The binder covers a patch of dihydroneopterin triphosphate 2'-epimerase where strands carrying leucines and charged residues meet a loop bearing proline, histidine, tyrosine and glutamate. Two binder helices lie against this surface. All structures and outcomes here come from a structure prediction model, not from measurement, and real binding may differ.

Target sequence: MTDVTGNHQARVRIKDLLLRAYIGIKEEEINNQQDVLINVCLTYDATDAINENEISAALNYRTITKQIIHHVDGNRFALLERLTHEVLSIVMEHTAVQWAQVEIDKPHALRYAESVSVCLEAHR

Starting binder, the first lead: GREEREKLHRLRLKFVRLVRKFERLLRQYLAAGGDGREMEEIVSEAFDAKQEYIDLLNQGITYEQLKKLYERLKRATDEFERRQ

Predicted structure:
Amino acid sequence: MTDVTGNHQARVRIKDLLLRAYIGIKEEEINNQQDVLINVCLTYDATDAINENEISAALNYRTITKQIIHHVDGNRFALLERLTHEVLSIVMEHTAVQWAQVEIDKPHALRYAESVSVCLEAHR
Amino acid sequence: GREEREKLHRLRLKFVRLVRKFERLLRQYLAAGGDGREMEEIVSEAFDAKQEYIDLLNQGITYEQLKKLYERLKRATDEFERRQ
């Protein structure tokens, strides 16, 4: 939705990024990766990108995604909260990002629940 | 190769999304006062497919194995919706 003042704030979503991660300290969690679903919602000022119609003025969500994948693939996490915080930090290192929310689901964690998730957010 | 890994990844995402859809439908059905036992066979079939997915994923799941599980879960989900 375009701001009525002529400023174009964009909401960008990376939806259902499915990765494998080591999360937890139990024997089975140390030895086996789990599916995680990562959802990122962020805002940035897209005014220049829209007005200029140039990729160089737009937020590079492909790079953000690659950085998340690389980080998750290269690390182990004792806590879902820690994984979620570190993904949020990666997103917020992109200085154009004004606000971000990261939610990470463990969809197989509980038998009768859809998932267990941690959601963290930050603003600049 | 690369194409086969991407094909498997896309199917994995579809499967995980379908599991979440089924579990959401089940939760809504029960919250609305659903019949409980009438759906037990369908629910068991869906959770069996999910459990087999988890087991095979840890062993290295193949595309053909996942496709069969996806079709089983799809049939259970469609039948669940049909009986409502």

The first step puts asparagine in place of Phe47 and leucine in place of Tyr53, both in the binder's second helix, and gives a poorer predicted binder. In the starting design, Phe47 rests against target Tyr112, while Tyr53 hydrogen-bonds to target Asp35 and touches target His108. The variant cannot be placed reliably on the target, and neither mutation can be blamed alone. The start remains the current lead.

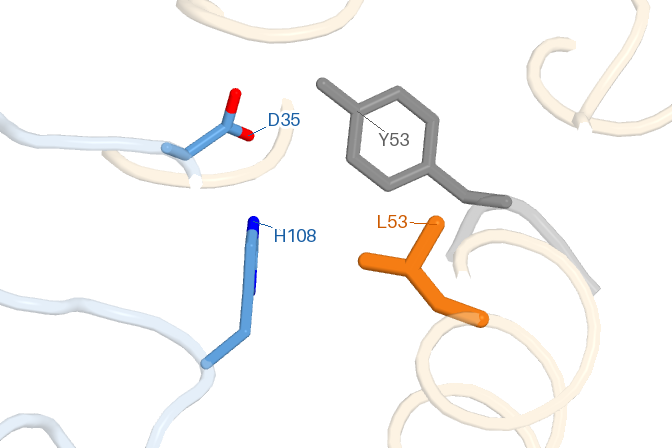
Leucine in place of binder Tyr53, with the old side chain gray, the new one orange, and target Asp35 and His108 blue. Throughout, dashed lines are the polar contacts of just the one model drawn; the text follows the consensus of the predictions, so the two can differ.

Lysine in place of Glu23 in the first helix, with glutamate in place of Gly36 in the second, makes a far better predicted binder. Glu23 lay against the like-charged target Glu114. Lys23 instead hydrogen-bonds to the backbone of target Pro107, Leu110 and Ala113, plausibly because its ammonium group suits the loop's carbonyls. Glu36 reaches target Tyr112, where glycine had no stable contact. Either mutation may contribute, and both are carried forward.

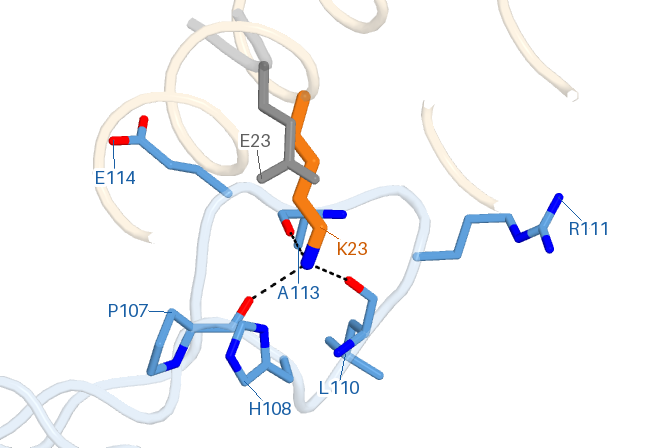
Lysine in place of binder Glu23, beside target Pro107, Leu110, Ala113 and Glu114.

With glutamate in place of Lys50 in the second helix, the design is a better predicted binder. Lysine only grazed target His108, whereas glutamate lies against it and forms a hydrogen bond, suggesting that the histidine favors an acceptor here. Glu50 joins the current lead.

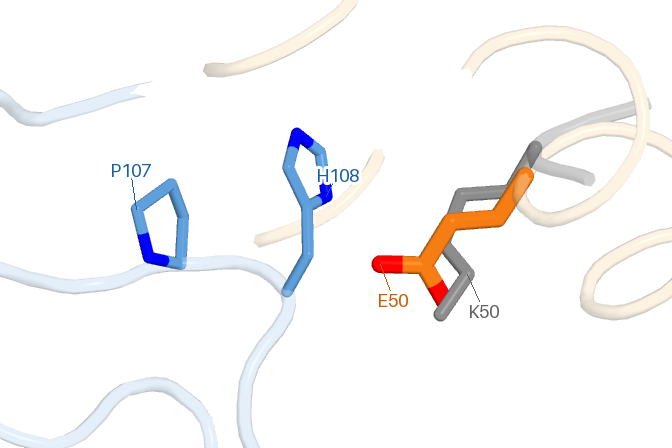
Glutamate in place of binder Lys50, near target Pro107 and His108.

Aspartate in place of Glu36 leaves predicted binding about the same. The shorter acid keeps a hydrogen bond to target Tyr112 but no longer packs against it. The lead retains glutamate.

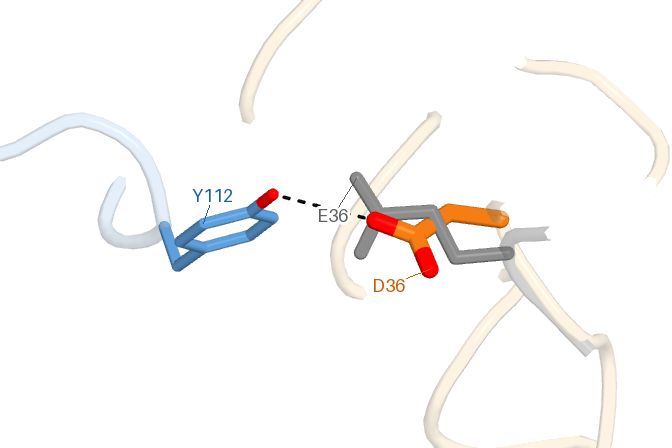
Aspartate in place of binder Glu36, beside target Tyr112.

Glutamate in place of Arg2, at the start of the first helix, makes no appreciable difference to predicted binding. Neither side chain holds a contact with the target, which probably explains why the charge reversal is tolerated. It is not adopted.

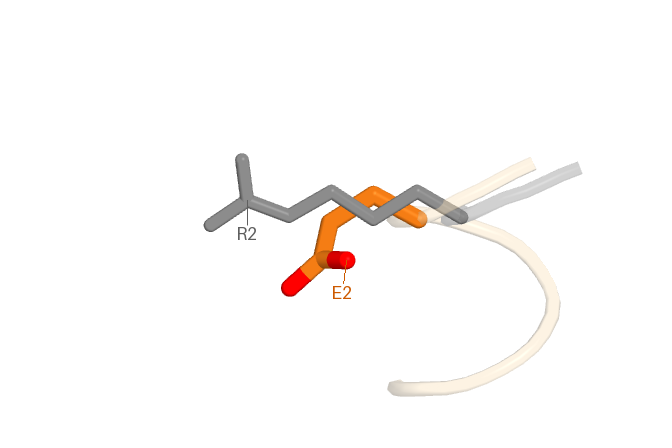
Glutamate in place of binder Arg2, with no target residue near enough to draw.

The next step, phenylalanine in place of Lys23, yields a far poorer predicted binder. The ring cannot donate lysine's hydrogen bonds to the backbone of target Pro107 and Leu110, and only brushes target Tyr112, Ala113 and Glu114. Binder Leu30 also loses contact with that tyrosine. Bulk seems no substitute for the polar contacts, and lysine stays.

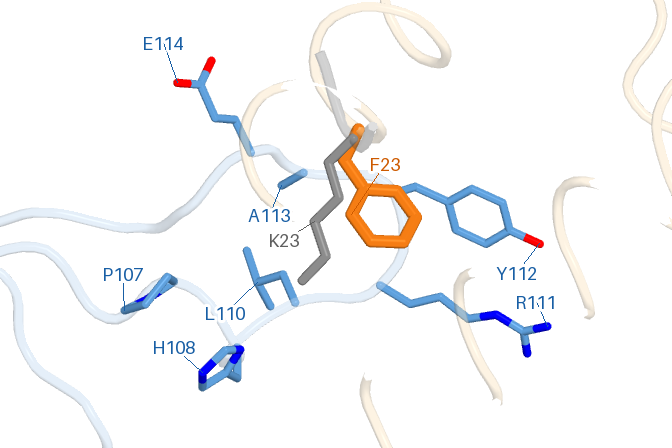
Phenylalanine in place of binder Lys23, with target Pro107, Leu110, Tyr112, Ala113 and Glu114.

Proline in place of Arg24 produces a poorer predicted binder and is dropped. Proline still touches target Glu114 but cannot form arginine's salt bridge to it. Lacking a backbone amide hydrogen, it may also strain the first helix.

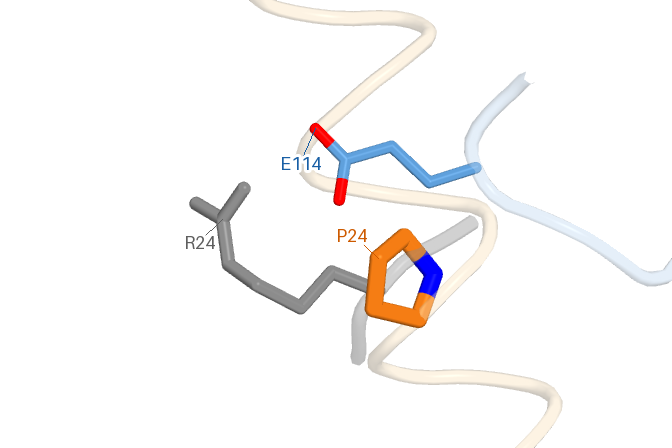
Proline in place of binder Arg24, next to target Glu114.

Methionine in place of binder Arg20 in the first helix and serine in place of Leu57 in the second together give a better predicted binder. Met20 gives up salt bridges to target Asp105 and Glu114 but still lies against target Leu37, Pro107 and Glu114. The first two of these are nonpolar and may prefer an uncharged neighbor. Ser57 only skims the target's own Arg20, losing the packing and backbone hydrogen bond present with leucine. These changes are mostly losses, so the contacts do not readily explain the gain or assign it to one mutation. Both enter the current lead.

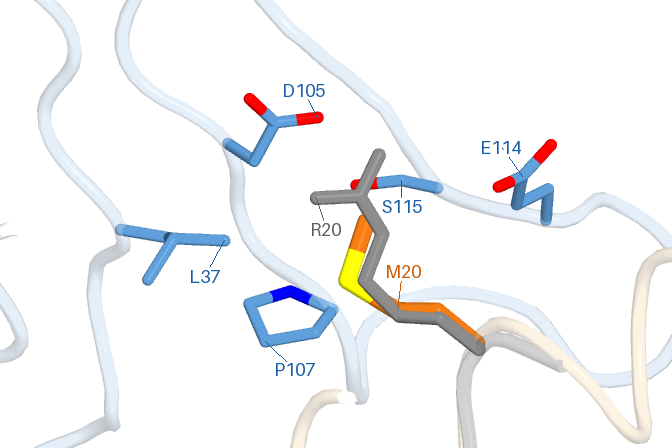
Methionine in place of binder Arg20, among target Leu37, Asp105, Pro107 and Glu114.

On this new lead, aspartate in place of Glu36 gives a comparable predicted binder. Again the hydrogen bond to target Tyr112 survives while the packing goes, so that packing appears dispensable. Glu36 is kept.

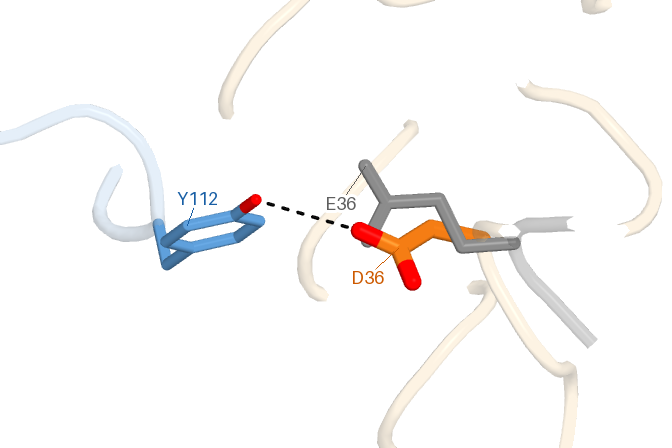
Aspartate in place of binder Glu36, with target Tyr112.

A design with lysine in place of Met20 and tyrosine in place of Glu50 is a far poorer predicted binder. Lys20 keeps methionine's neighbors and adds a salt bridge to target Asp105, while Tyr50 still touches and hydrogen-bonds to target His108. These contacts do not account for the drop. Elsewhere, binder Tyr53 parts from that histidine, which may reflect crowding by the new ring, but the two mutations are not separated. Both are discarded.

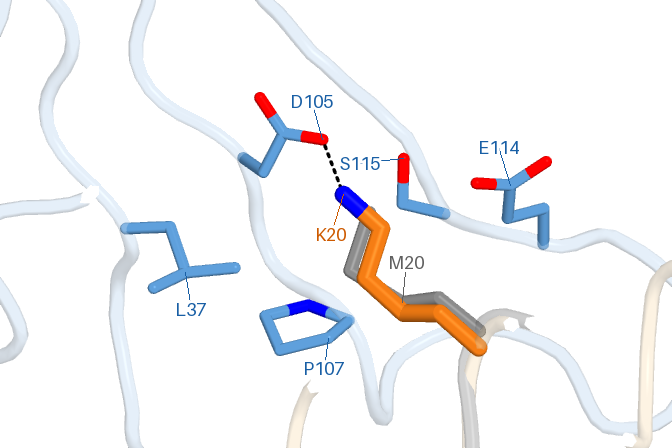
Lysine in place of binder Met20, among target Leu37, Asp105, Pro107 and Glu114.

Valine in place of Lys23, paired with serine in place of Ile54 in the second helix, results in a far poorer predicted binder. Valine sits against target Tyr112, Ala113 and Glu114 but cannot hydrogen-bond to the loop backbone. The small serine loses isoleucine's contact with target His108. Both losses may matter, and the lead is unchanged.

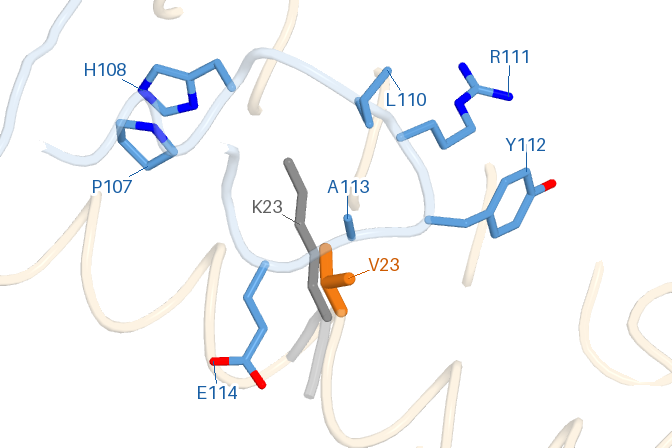
Valine in place of binder Lys23, near target Pro107, Leu110, Tyr112, Ala113 and Glu114.

Tyrosines in place of His9 and Val16, both in the first helix, make the design a far poorer predicted binder. Tyr9 stays against target Leu18 and adds a hydrogen bond to its backbone. Tyr16 keeps valine's contact with target Pro107 but trades target Leu18 for Leu37, which binder Met20 no longer touches. The ring may be too large for valine's space. Neither mutation is retained.

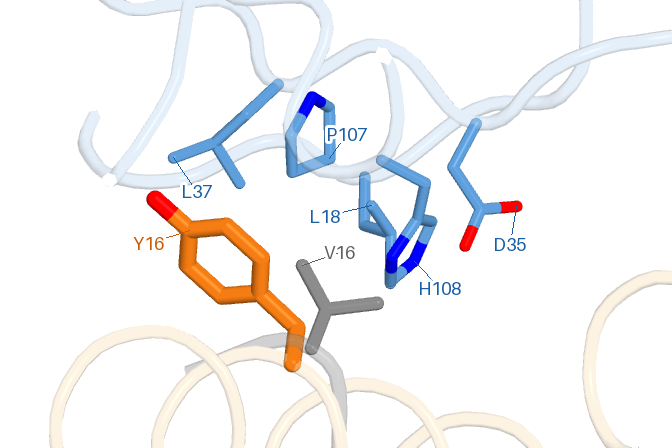
Tyrosine in place of binder Val16, with target Leu18, Leu37 and Pro107.

When tyrosine in place of His9 comes with glutamine in place of Glu50, predicted binding is essentially unchanged. Tyr9 makes the same contacts with target Leu18, which points to Tyr16 as the likely liability in the preceding step. Gln50 packs less closely on target His108 but keeps the hydrogen bond, so a negative charge may be unnecessary there. The current lead stands.

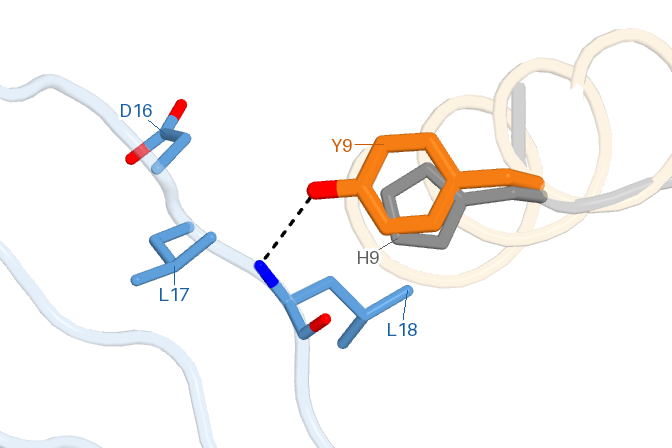
Tyrosine in place of binder His9, beside target Asp16, Leu17 and Leu18.

Valine in place of Lys23 with methionine in place of Leu26, a turn further along the helix, gives a poorer predicted binder. Met26 rests on target Tyr112 as leucine did. Val23 touches target Ala113 and Glu114 but lacks lysine's hydrogen bonds, the likelier cause of the decline. The pair is set aside.

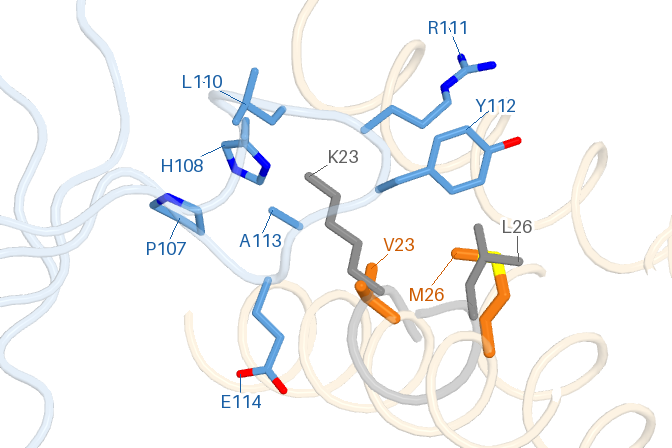
Valine and methionine in place of binder Lys23 and Leu26, near target Pro107, Leu110, Tyr112, Ala113 and Glu114.

With arginine in place of Glu36, the design is neither a better nor a poorer predicted binder. Arginine both touches and hydrogen-bonds to target Tyr112, as glutamate does, suggesting that the sign of the charge matters little. The lead keeps Glu36.

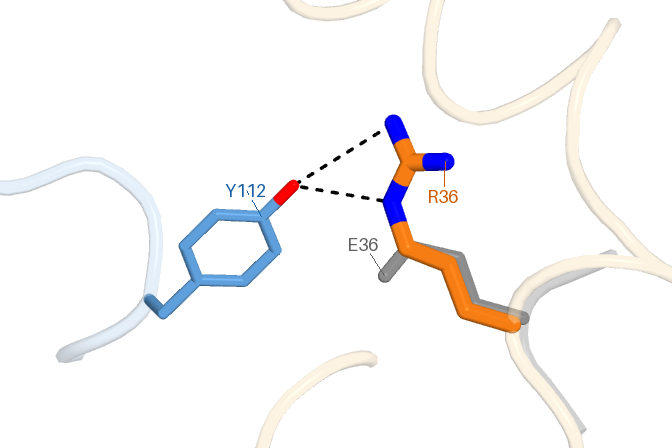
Arginine in place of binder Glu36, next to target Tyr112.

Leucine in place of Lys23 and valine in place of Phe47 yield a far poorer predicted binder. Leucine contacts target Ala113 and Glu114 without bonding to the loop backbone, and valine scarcely reaches target Arg111, on which phenylalanine rested. The result fits the other replacements of Lys23, although the missing ring may add to the cost. Neither mutation is kept.

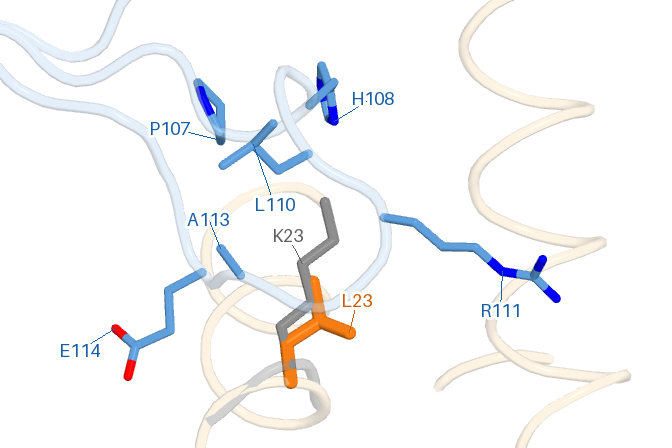
Leucine in place of binder Lys23, with target Pro107, Leu110, Ala113 and Glu114.

The best design of the series carries Met20, Lys23, Glu36, Glu50 and Ser57. It is a far better predicted binder than the start, and its interface is modelled with confidence.

Final sequence: GREEREKLHRLRLKFVRLVMKFKRLLRQYLAAGGDEREMEEIVSEAFDAEQEYIDLSNQGITYEQLKKLYERLKRATDEFERRQ

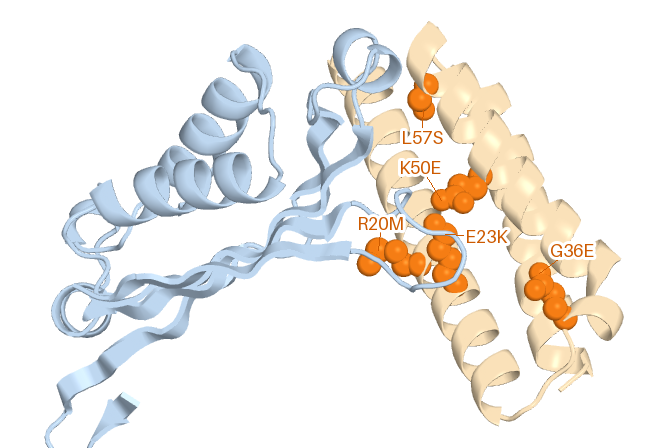
The final complex, with the target pale blue, the binder pale orange, and side chains that differ from the start as orange spheres.

The predictions favor a binder that engages the target loop from Pro107 to Glu114 through well-placed polar groups. The clearest preference is for lysine at binder position 23, donating hydrogen bonds to the loop backbone. Alongside it, they favor arginine at 24 for target Glu114, and an acceptor such as glutamate, or probably glutamine, at 50 for target His108. Position 36 accepts glutamate, aspartate or arginine, each bonding to target Tyr112.

Around these contacts, the favored design places compact Val16 and uncharged Met20 over target Leu18, Leu37 and Pro107, and keeps Phe47, Tyr53 and Ile54 against the loop, although the evidence for these positions comes from paired mutations. The predictions argue against nonpolar side chains at binder position 23, proline at 24 and probably a large ring at 16. They also disfavor lysine at 20 combined with tyrosine at 50, despite the added salt bridge.